# Tuning a nanobody against a bacterial response regulator domain

The starting design was a 121-residue nanobody, seated against helices and neighboring loops of a bacterial response regulatory domain-containing protein. Nothing was measured in a lab: the structures and the effect of each mutation were all computed.

Target sequence: MPKVLLVEDDEMLHGMYTQKFKTQGYEVVSAYNGADGIKLAEAEHPDVILLDVIMPKMDGFVALKKLRKGSTTAKIPVILLTNLGQEEDVRKGRELGADDYFIKANHTPTEVVEKVKALLNK

Starting nanobody: EVKLVESGGGLVQPGGSLRLSCAASGRGYRIFPMGWYRQTPGKQRDLVAGILDPKYTNYGDSVKGRFTISRDNTKNTVYLQMNSLKPEDTAVYYCAAIAFSYESGKLYKYWGQGTQVTVSS

Residues are numbered sequentially along each chain, not by an antibody scheme. The nanobody's P33, Y37, L47, L52 and I98 gathered around a hydrophobic patch formed by the target's M12, L13 and M16. In CDR2, Y56 lay against target T108 and P109. CDR1 and CDR3 covered the target's N83, K104 and A105, and the nanobody's K109 formed a salt bridge with target D10.

## 1. F32->W, G35->V and S104->M

Together, F32->W and G35->V in CDR1 and S104->M in CDR3 decreased the nanobody's predicted affinity. F32 had rested against target L13, K104 and A105, G35 had grazed target M12, and S104 had no consistent partner. The variant could not be placed reliably on the target. All three mutations added bulk, so crowding was plausible, but none could be singled out. The starting design remained the current lead.

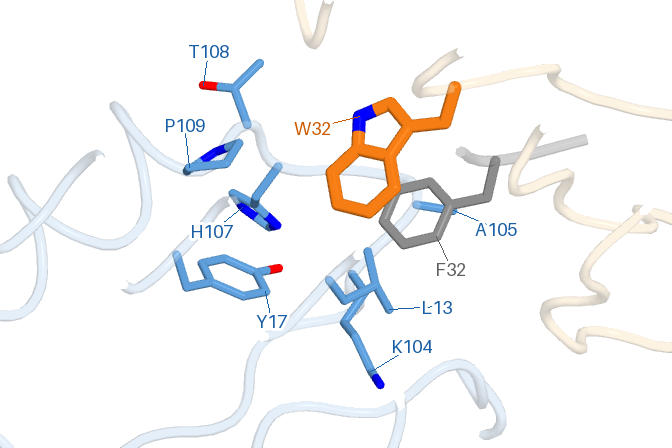
F32->W, with the old side chain in gray, the new one in orange, and target residues including L13, K104 and A105 in blue. In every panel, a dashed line is a polar contact in that particular model; the discussion ignores those that don't recur across predictions.

## 2. N58->Y and K106->R

Next came N58->Y in CDR2 and K106->R in CDR3, and predicted affinity improved. The tyrosine lay against target G15, as the asparagine had, while position 106 switched from target N83 to L84. A glycine leaves an open spot on a helix that a broad ring might cover well, though either mutation could have supplied the gain. Both were carried forward.

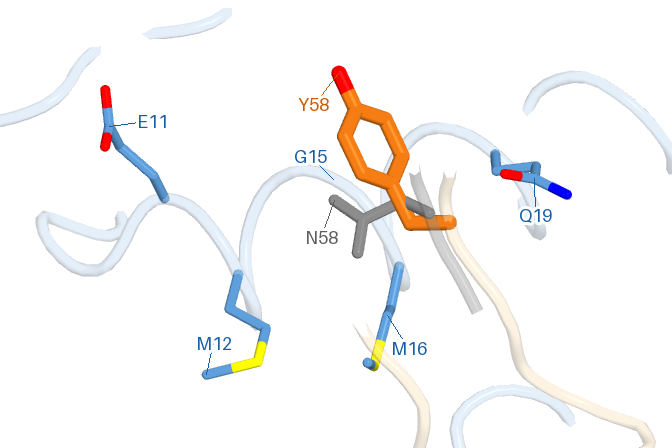
N58->Y beside target M12, G15, M16 and Q19.

## 3. G50->M, T57->N and R106->N

After G50->M and T57->N in CDR2 and R106->N in CDR3, modelled binding was weaker. In the current lead, G50 sat at the edge of target M12 and M16, the backbone of T57 hydrogen-bonded to target Q19, and R106 leaned on target L84. No dependable pose emerged for the variant. Methionine may have needed more room than the glycine left, but the three effects could not be separated, and all were dropped.

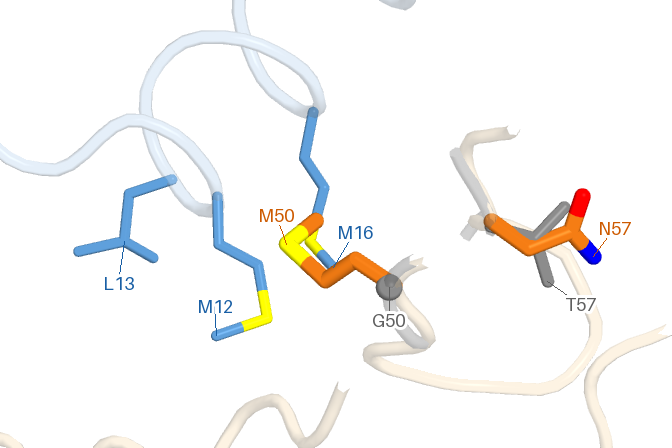
G50->M and T57->N, laid onto the earlier design's pose, near target M12, L13 and M16.

## 4. Y56->R

With Y56->R in CDR2, computed affinity declined sharply relative to the current lead. The tyrosine had covered target T108 and P109 and hydrogen-bonded to T110. With arginine, the nanobody's placement became uncertain. Aromatic rings sit well against proline, and a flexible, charged side chain was probably a poor substitute. Y56 stayed.

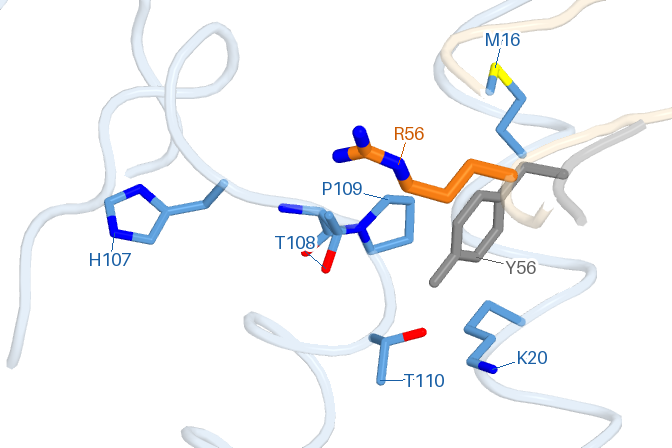
Y56->R beside target T108, P109 and T110.

## 5. R106->S

Within CDR3, the R106->S change did not appreciably alter predicted affinity. Arginine had rested on target L84, whereas serine only brushed N83 and L84. Elsewhere, the nanobody's L52 picked up a contact with target M16. A long, positive side chain therefore seemed dispensable at position 106, but with no clear gain, the current lead kept R106.

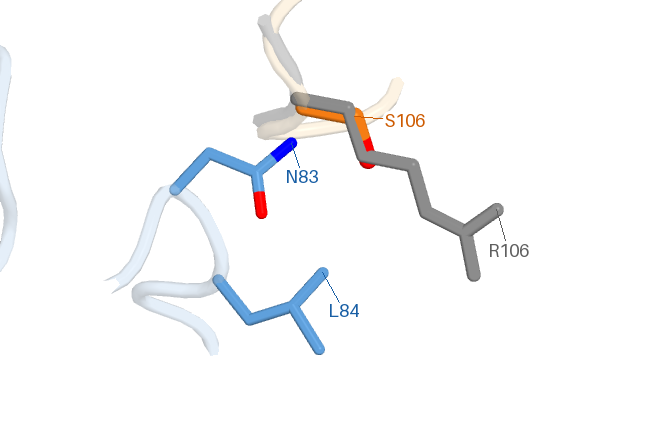
R106->S beside target N83 and L84.

## 6. G35->L

This variant carried G35->L in CDR1, and its predicted affinity worsened greatly. The glycine had only skimmed target M12, and leucine left the complex without a convincing arrangement. A residue with little contact can still matter: having no side chain here may have left room for the target's methionine or for the nanobody's own neighboring residues. G35 was retained.

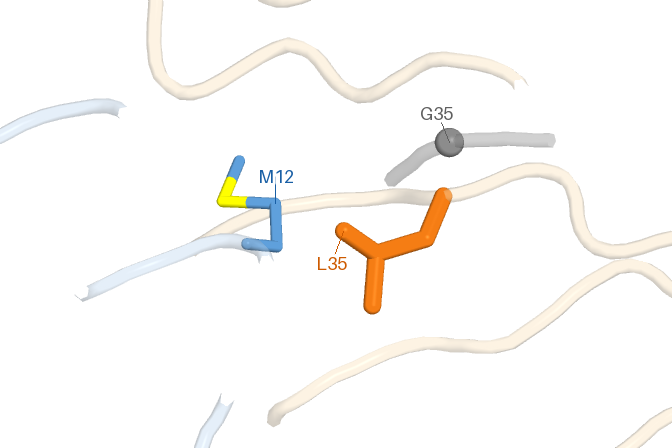
G35->L beside target M12.

## 7. G35->F and Y58->S

Binding after G35->F in CDR1 and Y58->S in CDR2 was predicted to be much weaker. The pair added a large ring at the position near target M12 and removed the one that had covered target G15. The resulting pose was too uncertain to read. Crowding at position 35 would fit the leucine result, although the serine may also have contributed. Neither mutation was kept.

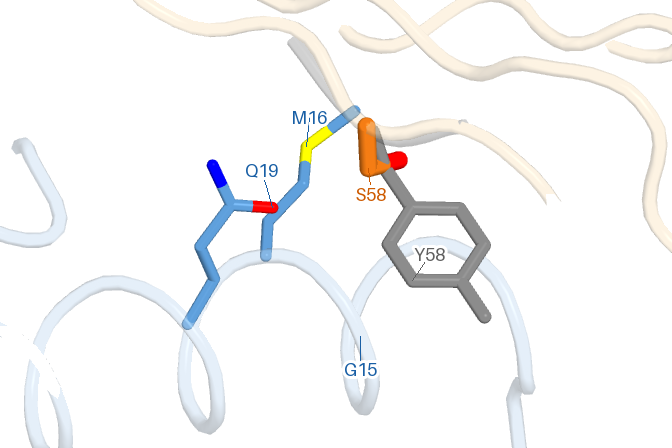
Y58->S, laid onto the earlier design's pose, near target G15, M16 and Q19.

## 8. Y58->V, I98->W and G105->L

With Y58->V in CDR2 and I98->W and G105->L in CDR3, computed affinity improved over the current lead. Valine touched target M12 and M16 as well as the G15 that tyrosine had covered. I98 had lain against target M12 and L13, while tryptophan met L13 and D10 and hydrogen-bonded to the latter. Position 105 went from glancing contact with the target's N83 to G85 loop to resting on G85, joined to it by a hydrogen bond between backbones.

The framework also engaged: Y37 gained a hydrogen bond to target D10 and contact with M12, and the backbone of L47 bonded to target E11. Tryptophan, a hydrophobic ring with an NH donor, plausibly suited a site with leucine beside aspartate, but this variant could not apportion the credit. All three mutations entered the current lead.

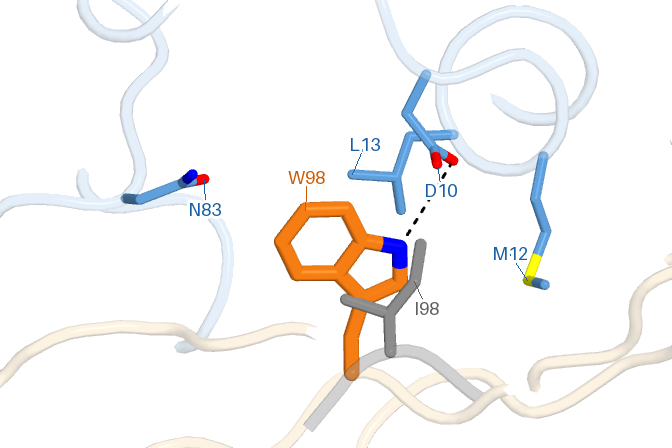
I98->W among target D10, M12, L13 and N83.

## 9. P33->A

Within CDR1, the P33->A change increased predicted affinity. Proline had pressed against target M12, L13 and M16, while alanine only just reached M12 and M16. The framework's D46 also ended up near target E11, a normally unfavorable pairing of negative charges. These contacts did not explain the gain. Perhaps the smaller, less constrained residue let its neighbors settle better. A33 was carried forward.

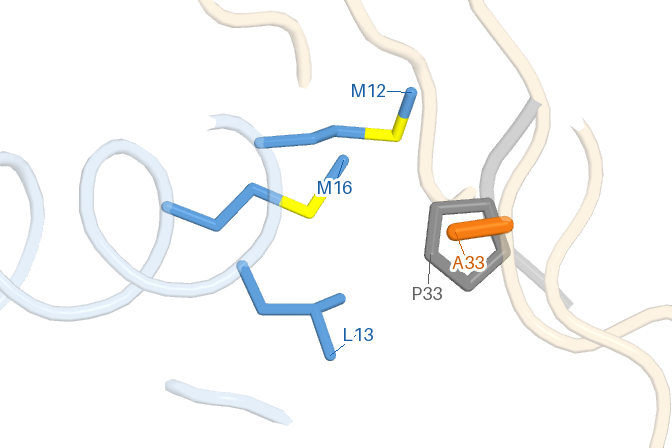
P33->A beside target M12, L13 and M16.

## 10. G50->A, R106->L and L107->D

Here G50->A in CDR2 was combined with R106->L and L107->D in CDR3. Predicted affinity worsened greatly. A50 made closer contact with target M12 than glycine had, and L106 gave up target L84 for a faint touch on I54. L107 had nestled against target N83, K104 and A105, pairing its backbone with that of N83. Aspartate still hydrogen-bonded to N83 and formed a salt bridge with K104, but it lost A105 and came close to the target's negatively charged D52.

The whole pose shifted, and the nanobody's Y37 lost its hydrogen bonds to target D10 and M12. Repulsion and lost hydrophobic contact may have outweighed the salt bridge, though the aspartate was not tested alone. The current lead stood.

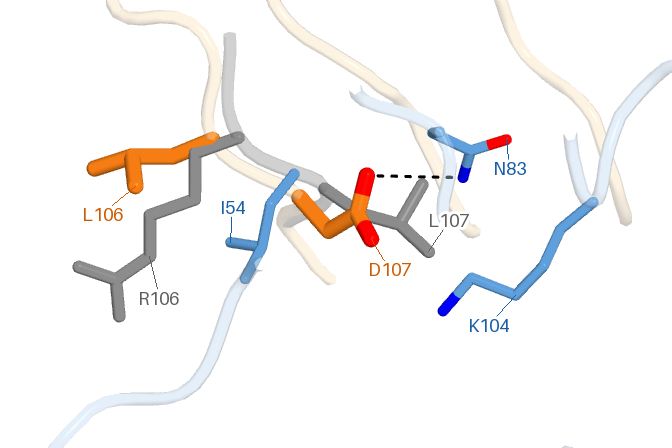
L107->D and R106->L near target I54, N83 and K104, with the old binder laid onto the new pose.

## 11. G35->D, L52->P and R106->H

After G35->D, L52->P and R106->H, one in each CDR, modelled binding was far weaker. G35 had bordered target M12, L52 had bridged target M16 and P109, and R106 had met target L84. The variant gave no trustworthy pose. A charge beside the hydrophobic patch or a proline distorting CDR2 could each have been responsible, and all three mutations were discarded.

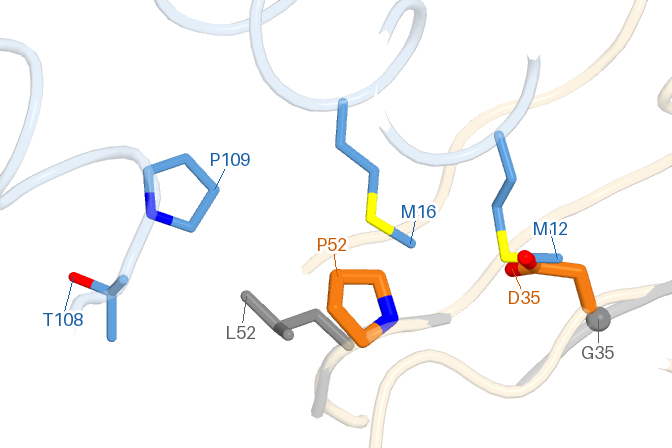
L52->P and G35->D, laid onto the earlier design's pose, near target M12, M16, T108 and P109.

## 12. W98->V

With W98->V in CDR3, computed affinity declined relative to the current lead. Tryptophan had hydrogen-bonded to target D10 and lain against D10 and L13, whereas valine made only marginal contact with them and M12. The nanobody's Y37 also lost its bond to D10. Valine was probably too short for the site, and its side chain offered no donor. W98 stayed.

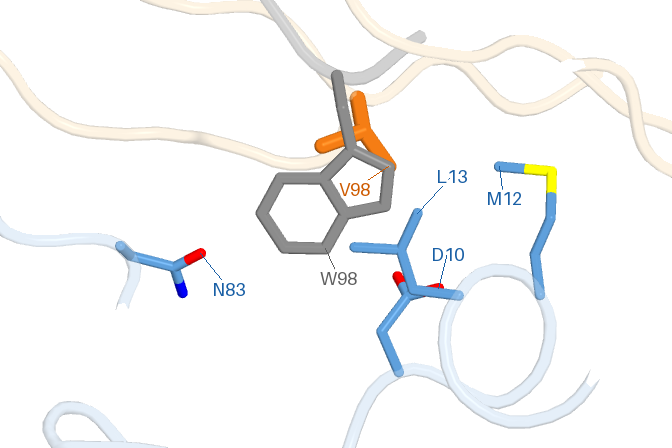
W98->V among target D10, M12, L13 and N83.

## 13. L52->Q and Y56->F

Within CDR2, L52->Q and Y56->F together decreased predicted affinity. Glutamine kept leucine's contacts with target M16 and P109, but brought a polar amide to that nonpolar surface. In the current lead, Y56 now lay against target M16, K20 and P109 and hydrogen-bonded to the backbones of M16 and K20. Phenylalanine preserved the packing but, lacking the hydroxyl, lost those bonds. Either change could have explained the decline, and neither was kept.

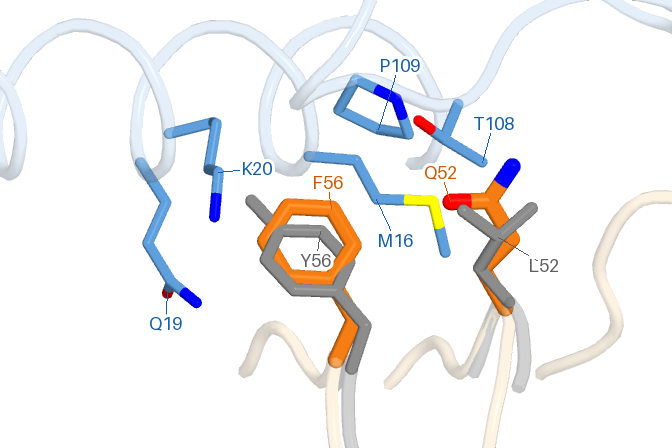
Y56->F and L52->Q beside target M16, K20 and P109.

## 14. Y56->R

Y56->R was tried again, now on the updated lead, and predicted affinity worsened sharply. Arginine settled against target T108 and P109, giving up tyrosine's packing and hydrogen bonds at M16 and K20. Its positive charge may also have been unwelcome near that lysine. The same result in two backgrounds suggested a consistent preference for the ring, which was retained.

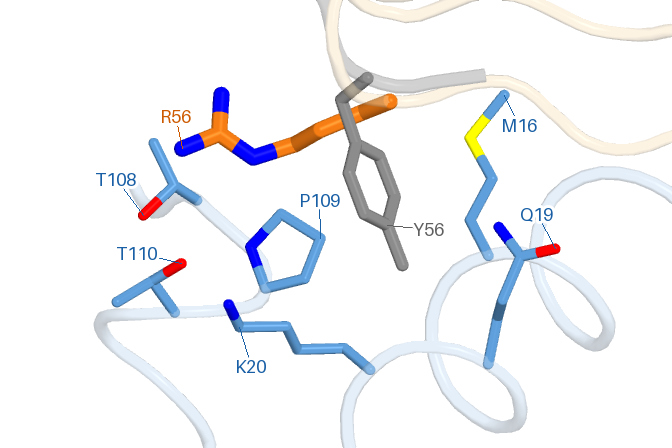
Y56->R among target M16, K20, T108 and P109.

## 15. L52->M, V58->N and F100->Y

Binding after L52->M and V58->N in CDR2 and F100->Y in CDR3 was predicted to be about the same. Methionine spanned target M16 and P109 as leucine had, and Y100 kept the ring's contact with target A105. N58 held on to target M16 and traded G15 for a hydrogen bond to the backbone of M12. The nanobody's Y37 lost its own bond to that backbone, while Y56 gained one to target T110. The exchanges may have balanced out, and the current lead was unchanged.

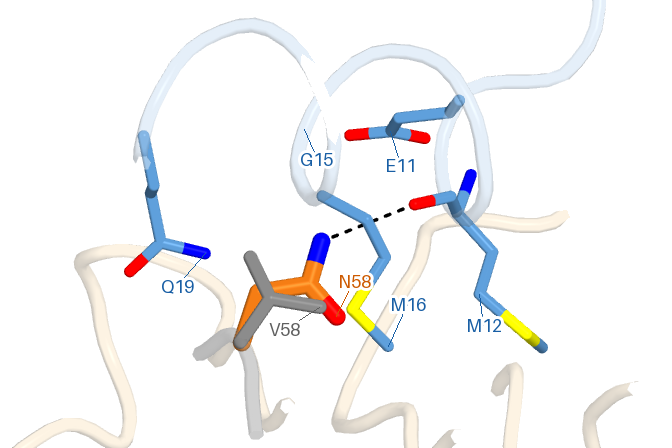
V58->N beside target M12, G15 and M16.

## 16. W98->I and R106->S

With W98->I and R106->S in CDR3, computed affinity fell below that of the current lead. Isoleucine contacted target M12 and L13 but lost the bond to D10, and serine largely let go of target L84. The nanobody's R30 and Y37 lost hydrogen bonds too. Since R106->S had been neutral earlier and W98->V harmful, losing tryptophan was the likelier cause. The variant was set aside.

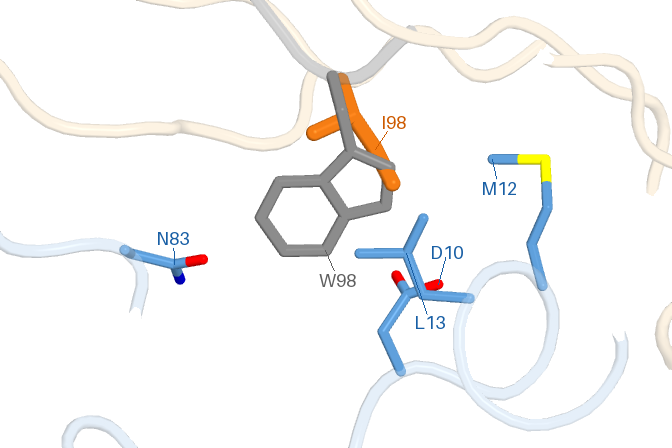
W98->I among target D10, M12, L13 and N83.

## 17. V58->Y

Within CDR2, the V58->Y change left predicted affinity about the same. Both side chains covered target G15, with valine also reaching M16 and tyrosine Q19. The nanobody's Y37 lost its bond to target D10, while its D46 no longer sat near target E11. This reversal suggested that the gain in variant 8 owed more to positions 98 or 105 than to valine. The current lead kept V58.

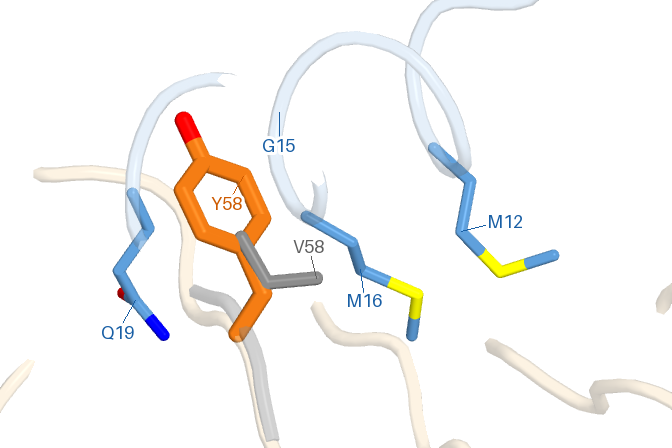
V58->Y beside target G15, M16 and Q19.

## The final design

The best design was variant 9, which differed from the start by P33->A, N58->V, I98->W, G105->L and K106->R. It was predicted to bind far better than the starting nanobody, with a confidently modelled interface.

Final nanobody: EVKLVESGGGLVQPGGSLRLSCAASGRGYRIFAMGWYRQTPGKQRDLVAGILDPKYTVYGDSVKGRFTISRDNTKNTVYLQMNSLKPEDTAVYYCAAWAFSYESLRLYKYWGQGTQVTVSS

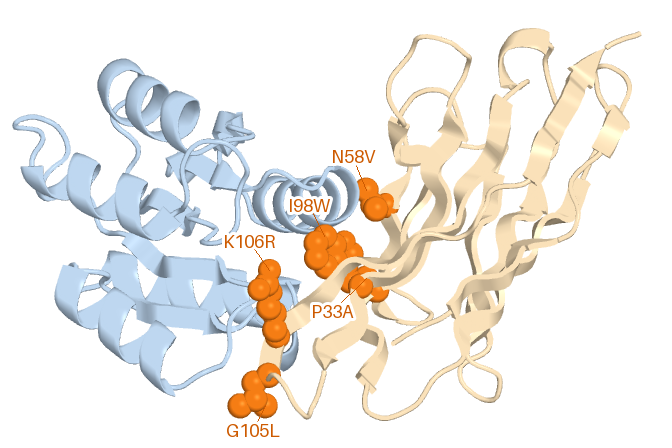
The whole final complex, with the target in pale blue, the nanobody in pale orange and side chains that differ from the start as orange spheres.

## What this target wants from a binder

The predictions favored two aromatic anchors that could also donate hydrogen bonds: W98 against target D10 and L13, and Y56 against target M16, K20 and P109. Near target M12 they favored small residues, with alanine over proline at binder position 33 and glycine at 35. Every variant that replaced G35 or G50 fared worse, although only G35->L was tested alone.

Support was less direct for a hydrophobic leucine or methionine at binder position 52, and for L105 and L107, whose backbones paired with target G85 and N83. The nanobody's Y37, L47 and K109 also lined the interface but were never varied. Position 58 accepted valine, tyrosine and, alongside other changes, asparagine, while 106 accepted arginine or serine.

The predictions argued most clearly against bulk at 35, arginine at 56 and smaller aliphatic residues at 98. More tentatively, they disfavored proline or glutamine at 52 and a negative charge at 107, close to the target's D52.